Changing a minibinder against a Sphingobium NTF2 family protein

Our target is a nuclear transport factor 2 family protein from Sphingobium: MNSESSLQEMIDERLITKVLSRYWRGVDRCDVDLIMSAFHSDAIDHHAGHDRLAHDFAKAAVERMPLVAPGGTQHHVTNISIEVDGDTAWCEAYYHAIHNAGAQLNQMFGRYVHRFERREGEWKIAERWAVLDFTHTGPRTPFGSENNPATLRGQADKTDISYQRFS

We start from this minibinder: MSVAKRAKKLLKLMFGDEENHDIESAKEQIKELKENSGFLSDEDVNVLLDFLEFLDDTGIFDSDDDDDDDDFDEDDLFHIIAIFSFLVV

Modelled complex:
Amino acid sequence: MNSESSLQEMIDERLITKVLSRYWRGVDRCDVDLIMSAFHSDAIDHHAGHDRLAHDFAKAAVERMPLVAPGGTQHHVTNISIEVDGDTAWCEAYYHAIHNAGAQLNQMFGRYVHRFERREGEWKIAERWAVLDFTHTGPRTPFGSENNPATLRGQADKTDISYQRFS
Amino acid sequence: MSVAKRAKKLLKLMFGDEENHDIESAKEQIKELKENSGFLSDEDVNVLLDFLEFLDDTGIFDSDDDDDDDDFDEDDLFHIIAIFSFLVV
């Protein structure tokens, strides 16, 4: 692998990683446009025995997320493995999904396995398999700082401070 | 919104449709999901079916009423919420 080829692979991997970040941020902020932006328009998502257009999954997800997690969510993504082969890339990403269901905390541990495709210069997900490895659920006992009105709280919508460009 | 109301809405979004609003269709879809995938355990199916029967017996499955029914087991309601959490990961 020469230096130019090595540099292009690094660029492609970084671009693919940014697509993953848009997806997970979109889920945590219930930002349907951000979620959909991670997928090609014909992309298929395989989730819990259902196969559907990923854009339809995105719309269902933002509708359902406030019902499963009215206290908000975090999705942590780690151990990202990417193999680029021309205009196709194979990606496994580990997730730790934490859903604040109010009195309980629901945690899911798994992986997303993706085929990415570069089309017209843009990397996006073309097909994805959601893999569940294990779960944990238990009572939630928040610290008092969650009740402090001076504490800046995250929002699962576009009022979250992450949408501001403060100065 | 109460956990009972959230669980009801999730069931209707996942297993209800505009053409087929009855409980029996929802039960069949749950059983098909169990058979066609490894997603649902026997316990998961039982809790979902128990809640559907409760909604049917009390007449609130098709209600748009904002009132919640406090008589269903809260631990089972949270179990239902947890089942649906994976669907939106």

Nobody has measured binding here, so every structure and outcome that follows is a computed prediction.

1. We begin with R6N and L33A. In the binder's first helix, R6 hydrogen bonds to the backbone of target L67 and A101 and lies against L67 and P70. Binder L33, in the second helix, touches target H50. Predicted affinity decreases, so the starting design remains the parent, the design we build on. Asparagine keeps only L67, and alanine has no steady partner. Both are probably too short to do the old jobs.

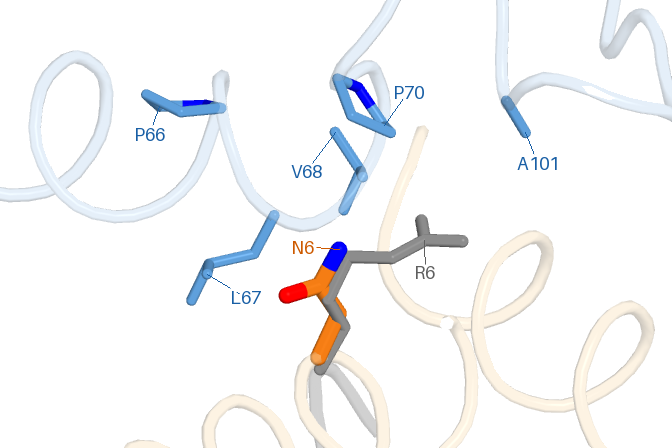
R6N beside target L67, P70 and A101, with the old side chain gray, the new one orange and target residues blue. Here and below, any dashes link polar atoms that lie close in one sampled model; only those that persist from model to model count as bonds in the text.

2. At the same positions we try R6L and L33S, again replacing the arginine that bonds to the target's backbone and the leucine on target H50. This is expected to hurt badly, and we keep the parent. The binder can no longer be placed reliably. Leucine's side chain cannot donate hydrogen bonds, a plausible cause, though the serine may share the blame.

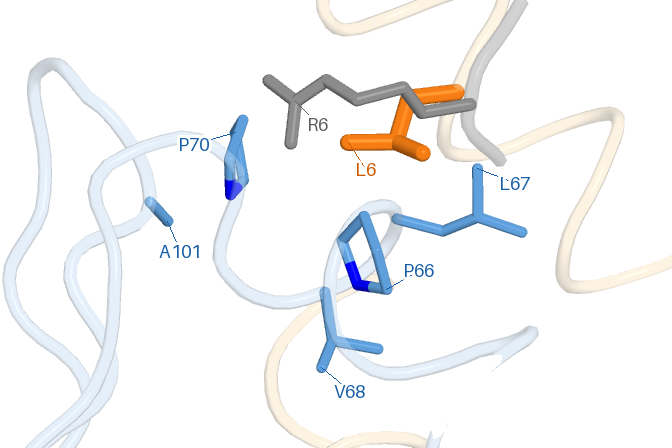
R6L near target L67, P70 and A101.

3. Next come L13R and I81Y. The first helix's L13 rests on target E63 and R64, with a backbone hydrogen bond to R64, while the fourth helix's I81 meets target V68. Predicted affinity falls sharply, and both changes are dropped. With no dependable structure, we can only suspect that arginine is repelled by R64, or that tyrosine is too bulky beside V68.

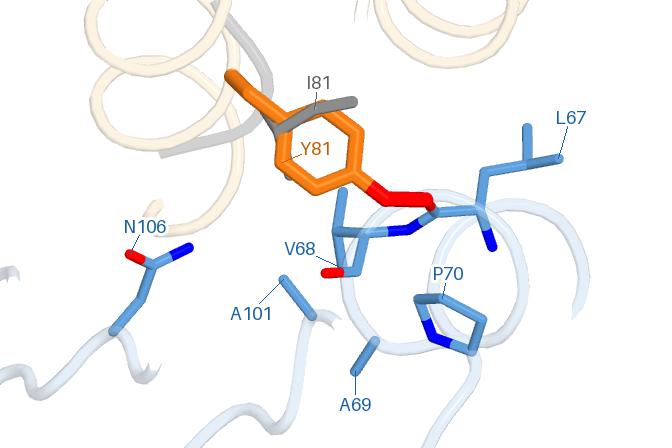
I81Y among target L67, V68, A101 and N106.

4. Now take L87M alone, in the fourth helix, where leucine only grazes target H47, A48, H50, R52 and F57. The change is expected to help, and it gives us a new parent. Methionine settles against A48, while binder M14 shifts from target H50 to R64. A flexible, unbranched chain probably fits this surface more easily than forked leucine.

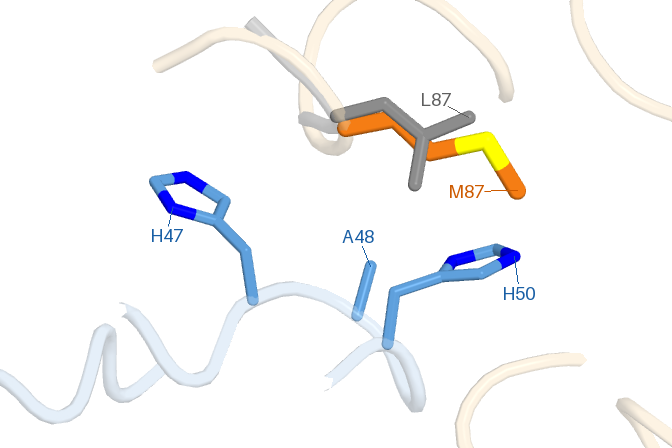
L87M beside target H47, A48 and H50.

5. This step pairs M14K with F39R. Binder M14 now leans on target R64, and F39, in a binder loop, covers target A48. We see a large decrease in predicted affinity and keep neither. The model cannot settle on a binding arrangement. Lysine would put positive charge beside R64, and arginine would replace a nonpolar contact, so either could be responsible.

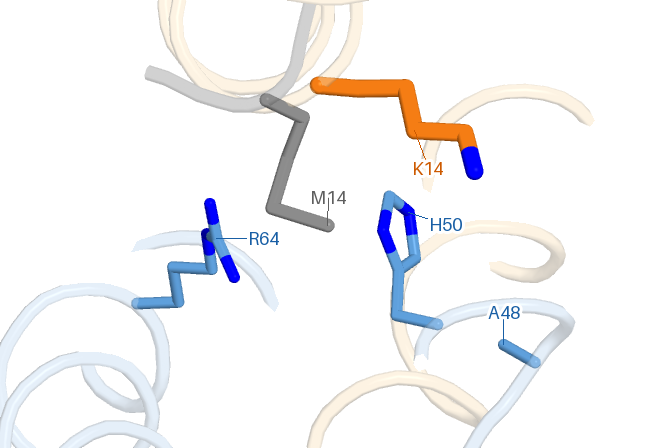
M14K near target A48, H50 and R64.

6. What about S37L and A82F? The second helix's S37 just brushes target G49, as the fourth helix's A82 does target N106. The pair is expected to hurt, so the parent stands. Leucine now reaches target A48 and G49, and phenylalanine spreads over N106, M108, T135 and T137. But binder M14 loses target R64, and binder L33 loses target G49 and H50. The added bulk may lever those parts of the interface apart.

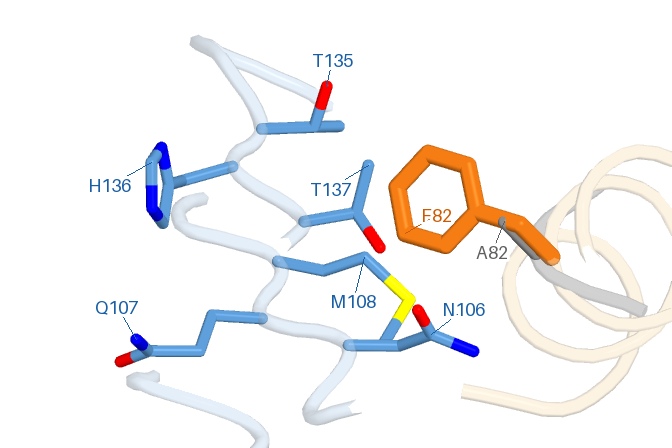
A82F with target N106, M108, T135 and T137.

7. We turn to R6I and M87I. Binder R6 holds the target backbone at L67 and A101, and binder M87 sits on target A48. Predicted affinity drops steeply, and we discard the pair. No trustworthy placement emerges. Isoleucine lacks both arginine's hydrogen bond donors and methionine's flexibility, and either loss could matter.

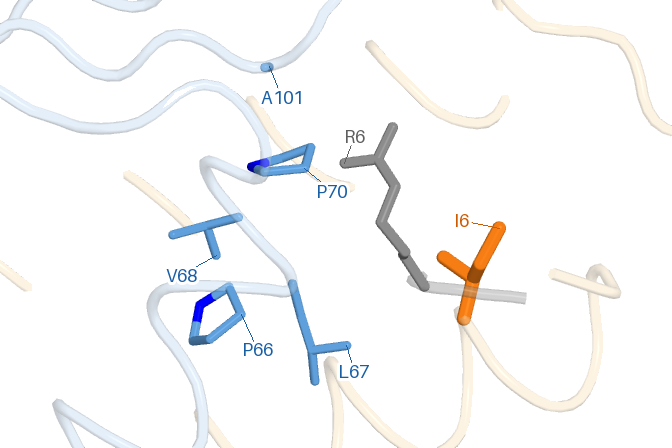
R6I, overlaid on the parent's pose, near target L67, P70 and A101.

8. Both I81F and F86W lie in the fourth helix, where I81 contacts target V68 and F86 contacts target M108 and L132. Together they are expected to hurt a great deal, and neither is retained. Tryptophan keeps those partners and adds a backbone hydrogen bond to target H47, but the new phenylalanine only skims V68 and its neighbors. That suggests a poor fit at binder position 81, without clearing the tryptophan.

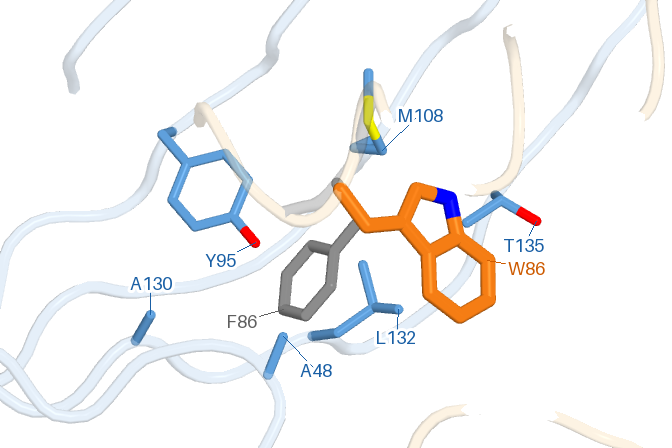
F86W among target Y95, M108, L132 and T135.

9. Here we combine M14L with I81Y, replacing the methionine against target R64 and the isoleucine against target V68. The result is a large loss of predicted affinity, leaving the parent in place. The structure is too uncertain to read. Every aromatic tried at binder position 81 has fared poorly, which hints at limited room, although each came with another change.

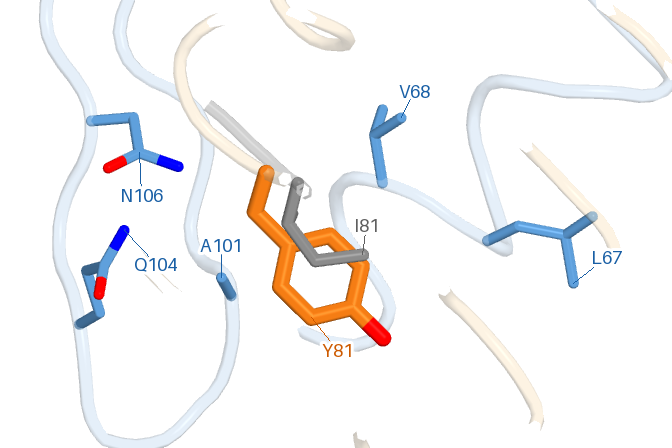
I81Y near target V68, A101, Q104 and N106.

10. Next are F78N and V88I, both in the fourth helix. Binder F78 lies across target A101, A103 and Q104, and V88 against target R64 and M65. Predicted affinity increases, and this becomes the parent. Asparagine touches Q104 and makes a backbone hydrogen bond with it, while isoleucine keeps valine's partners and adds target V68. Binder R6 loses its bond to target A101, and V89 its contact with target A97. Fuller packing at position 88 may outweigh those losses, but the asparagine could contribute too.

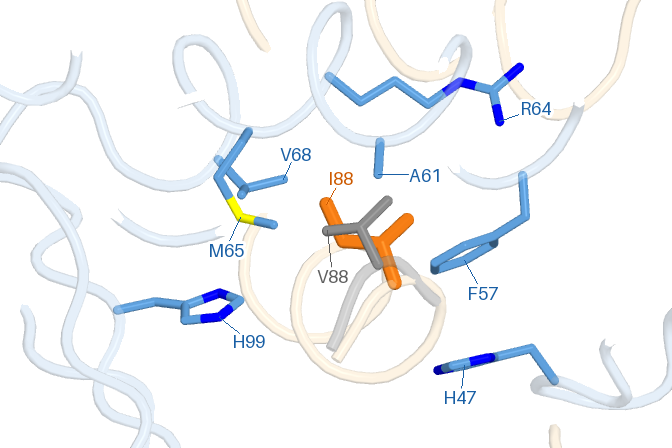
V88I beside target R64, M65 and V68.

11. We follow with N78W and F86Q. Binder N78 engages target Q104, and F86 now rests on target M108 and T135. Predicted affinity is essentially unchanged, so we stay with the parent. Tryptophan covers target A101, A103 and Q104, and glutamine keeps phenylalanine's partners. Position 86 seems not to need a ring, unless the two changes simply offset each other.

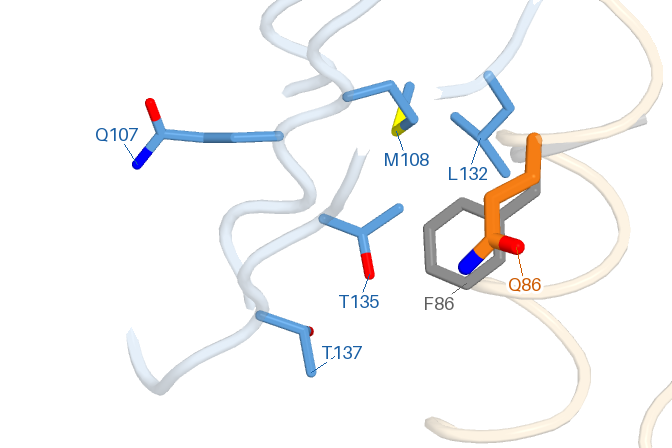
F86Q with target M108, L132 and T135.

12. Now consider M14E and F86I. The methionine lies along target R64, and the phenylalanine on target M108 and T135. These changes are expected to help, and both enter the parent. Glutamate forms a salt bridge with R64 and a hydrogen bond to target H50, while isoleucine contacts target M108, L132 and T135. Binder R6 regains target A101, though some contacts lapse, including the backbone bond to target Q104 and the packing of binder I88 against target V68. Charge pairing is an attractive explanation, but we cannot separate it from the isoleucine's effect.

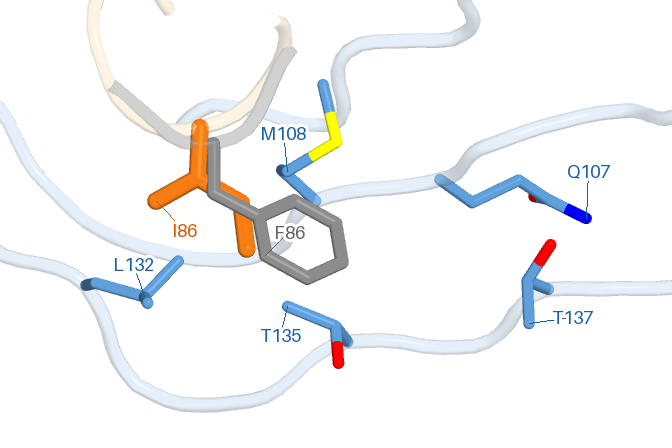
F86I against target M108, L132 and T135.

13. This step brings L10K and L33Q. In the first helix, L10 nestles among target R64, L67 and V68, while L33 now has only glancing contact with target A48 and H50. Predicted affinity decreases greatly, and we set the pair aside. The binder's position becomes uncertain. Lysine is the likelier culprit, since it would carry positive charge into a nonpolar patch beside R64.

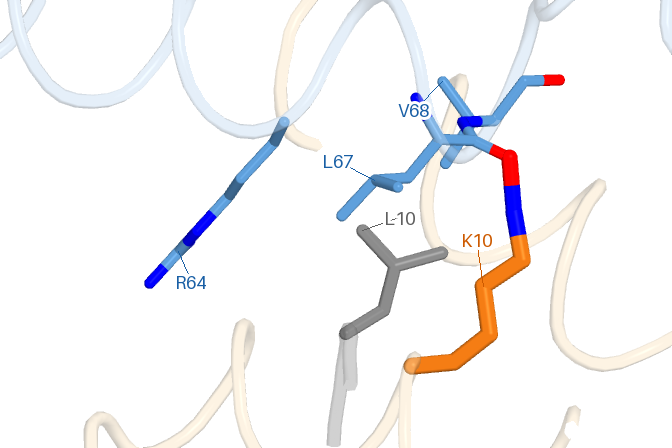
L10K near target R64, L67 and V68.

14. At the binder's C terminus we try V89T. Valine touches target Y95 and M108, and its backbone hydrogen bonds to target H47 and Y112. The change is expected to make little difference, so valine stays. Threonine preserves those contacts, touches target A97 and hydrogen bonds to target H99. Perhaps the new bond only repays the cost of taking a hydroxyl out of water.

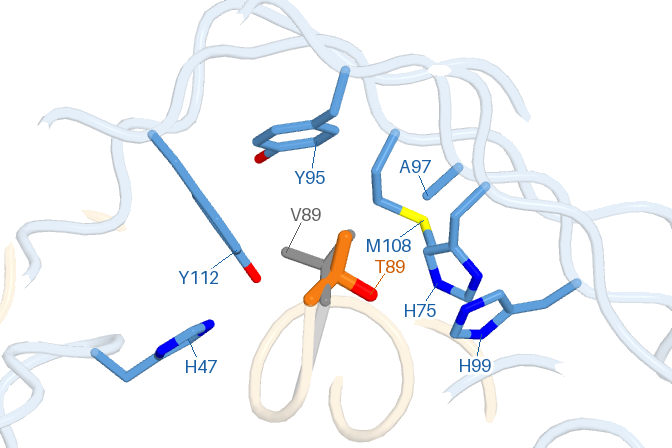
V89T among target H47, Y95, A97, H99, M108 and Y112.

15. Then we have R6K and F39D. Binder R6 bonds to the backbone of target L67 and A101 and touches P70, while binder F39 lies on target A48. Predicted affinity goes down, and the parent is kept. Lysine retains only P70, and aspartate scarcely reaches A48. Positive charge alone apparently cannot reproduce arginine's hydrogen bonding, although losing the phenyl ring may also count.

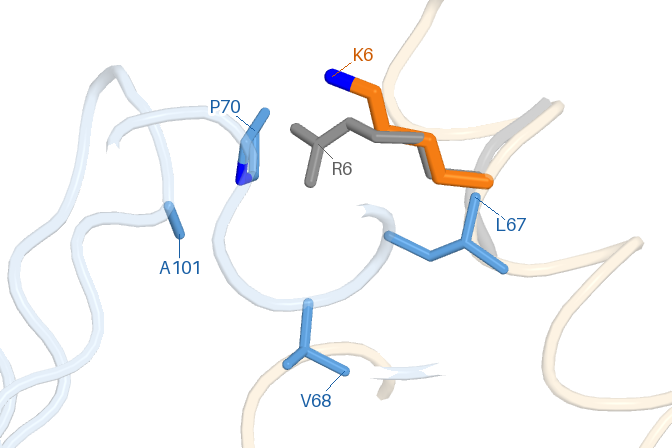
R6K beside target L67, P70 and A101.

16. With L52A we move to the third helix, where leucine has no lasting contact with the target. Predicted affinity holds about level, and the change is not adopted. Alanine finds no partner either, as we might expect away from the interface.

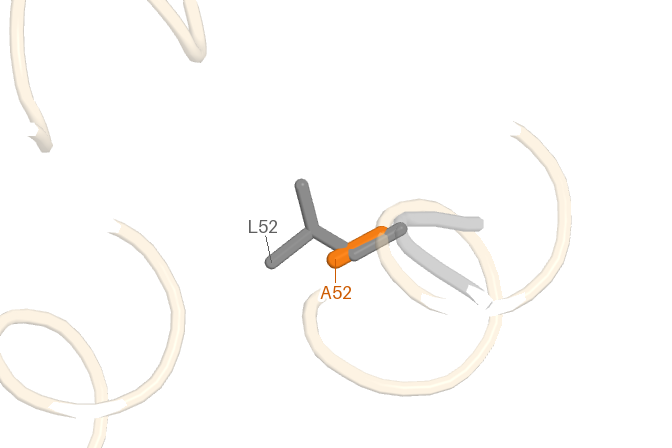
L52A, with no target residue near enough to draw.

The best design is the parent from step 12, carrying M14E, F78N, F86I, L87M and V88I. Its predicted affinity is far above that of the start, and its interface is modelled with confidence. Here is its sequence: MSVAKRAKKLLKLEFGDEENHDIESAKEQIKELKENSGFLSDEDVNVLLDFLEFLDDTGIFDSDDDDDDDDFDEDDLNHIIAIFSIMIV

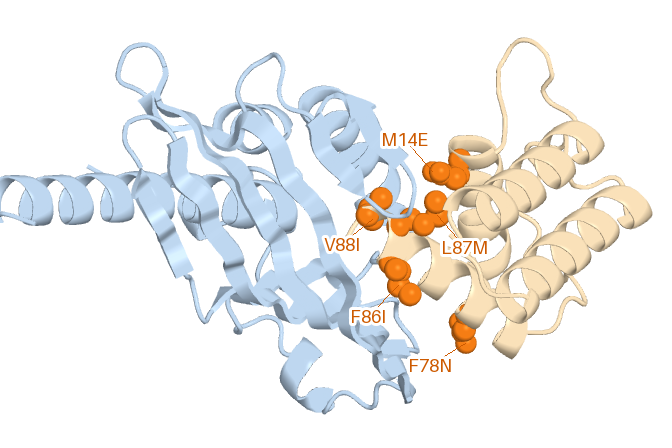
The whole final complex, with the target pale blue, the binder pale orange and side chains that differ from the start as orange spheres.

So what does this target want? In the binder's first helix, the predictions favor arginine at 6 to bond with the target backbone at L67 and A101, leucines at 10 and 13 against the target helix around R64, and glutamate at 14 facing target R64 and H50. They also favor keeping the loop's F39 on target A48.

In the fourth helix, they favor medium-sized nonpolar side chains: I81 on target V68, I86 on target M108 and L132, M87 on target A48, and I88 on target R64 and M65. Around these, binder N78 meets target Q104, the untested S85 bonds to target H99, and valine or threonine serves at the terminus.

The predictions argue against replacing R6, against rings at 81, against positive charge at 10, 13 or 14, and against bulk that gains contacts in one place while losing them elsewhere. Most of these lessons rest on paired changes, and only L87M is shown to increase predicted affinity on its own.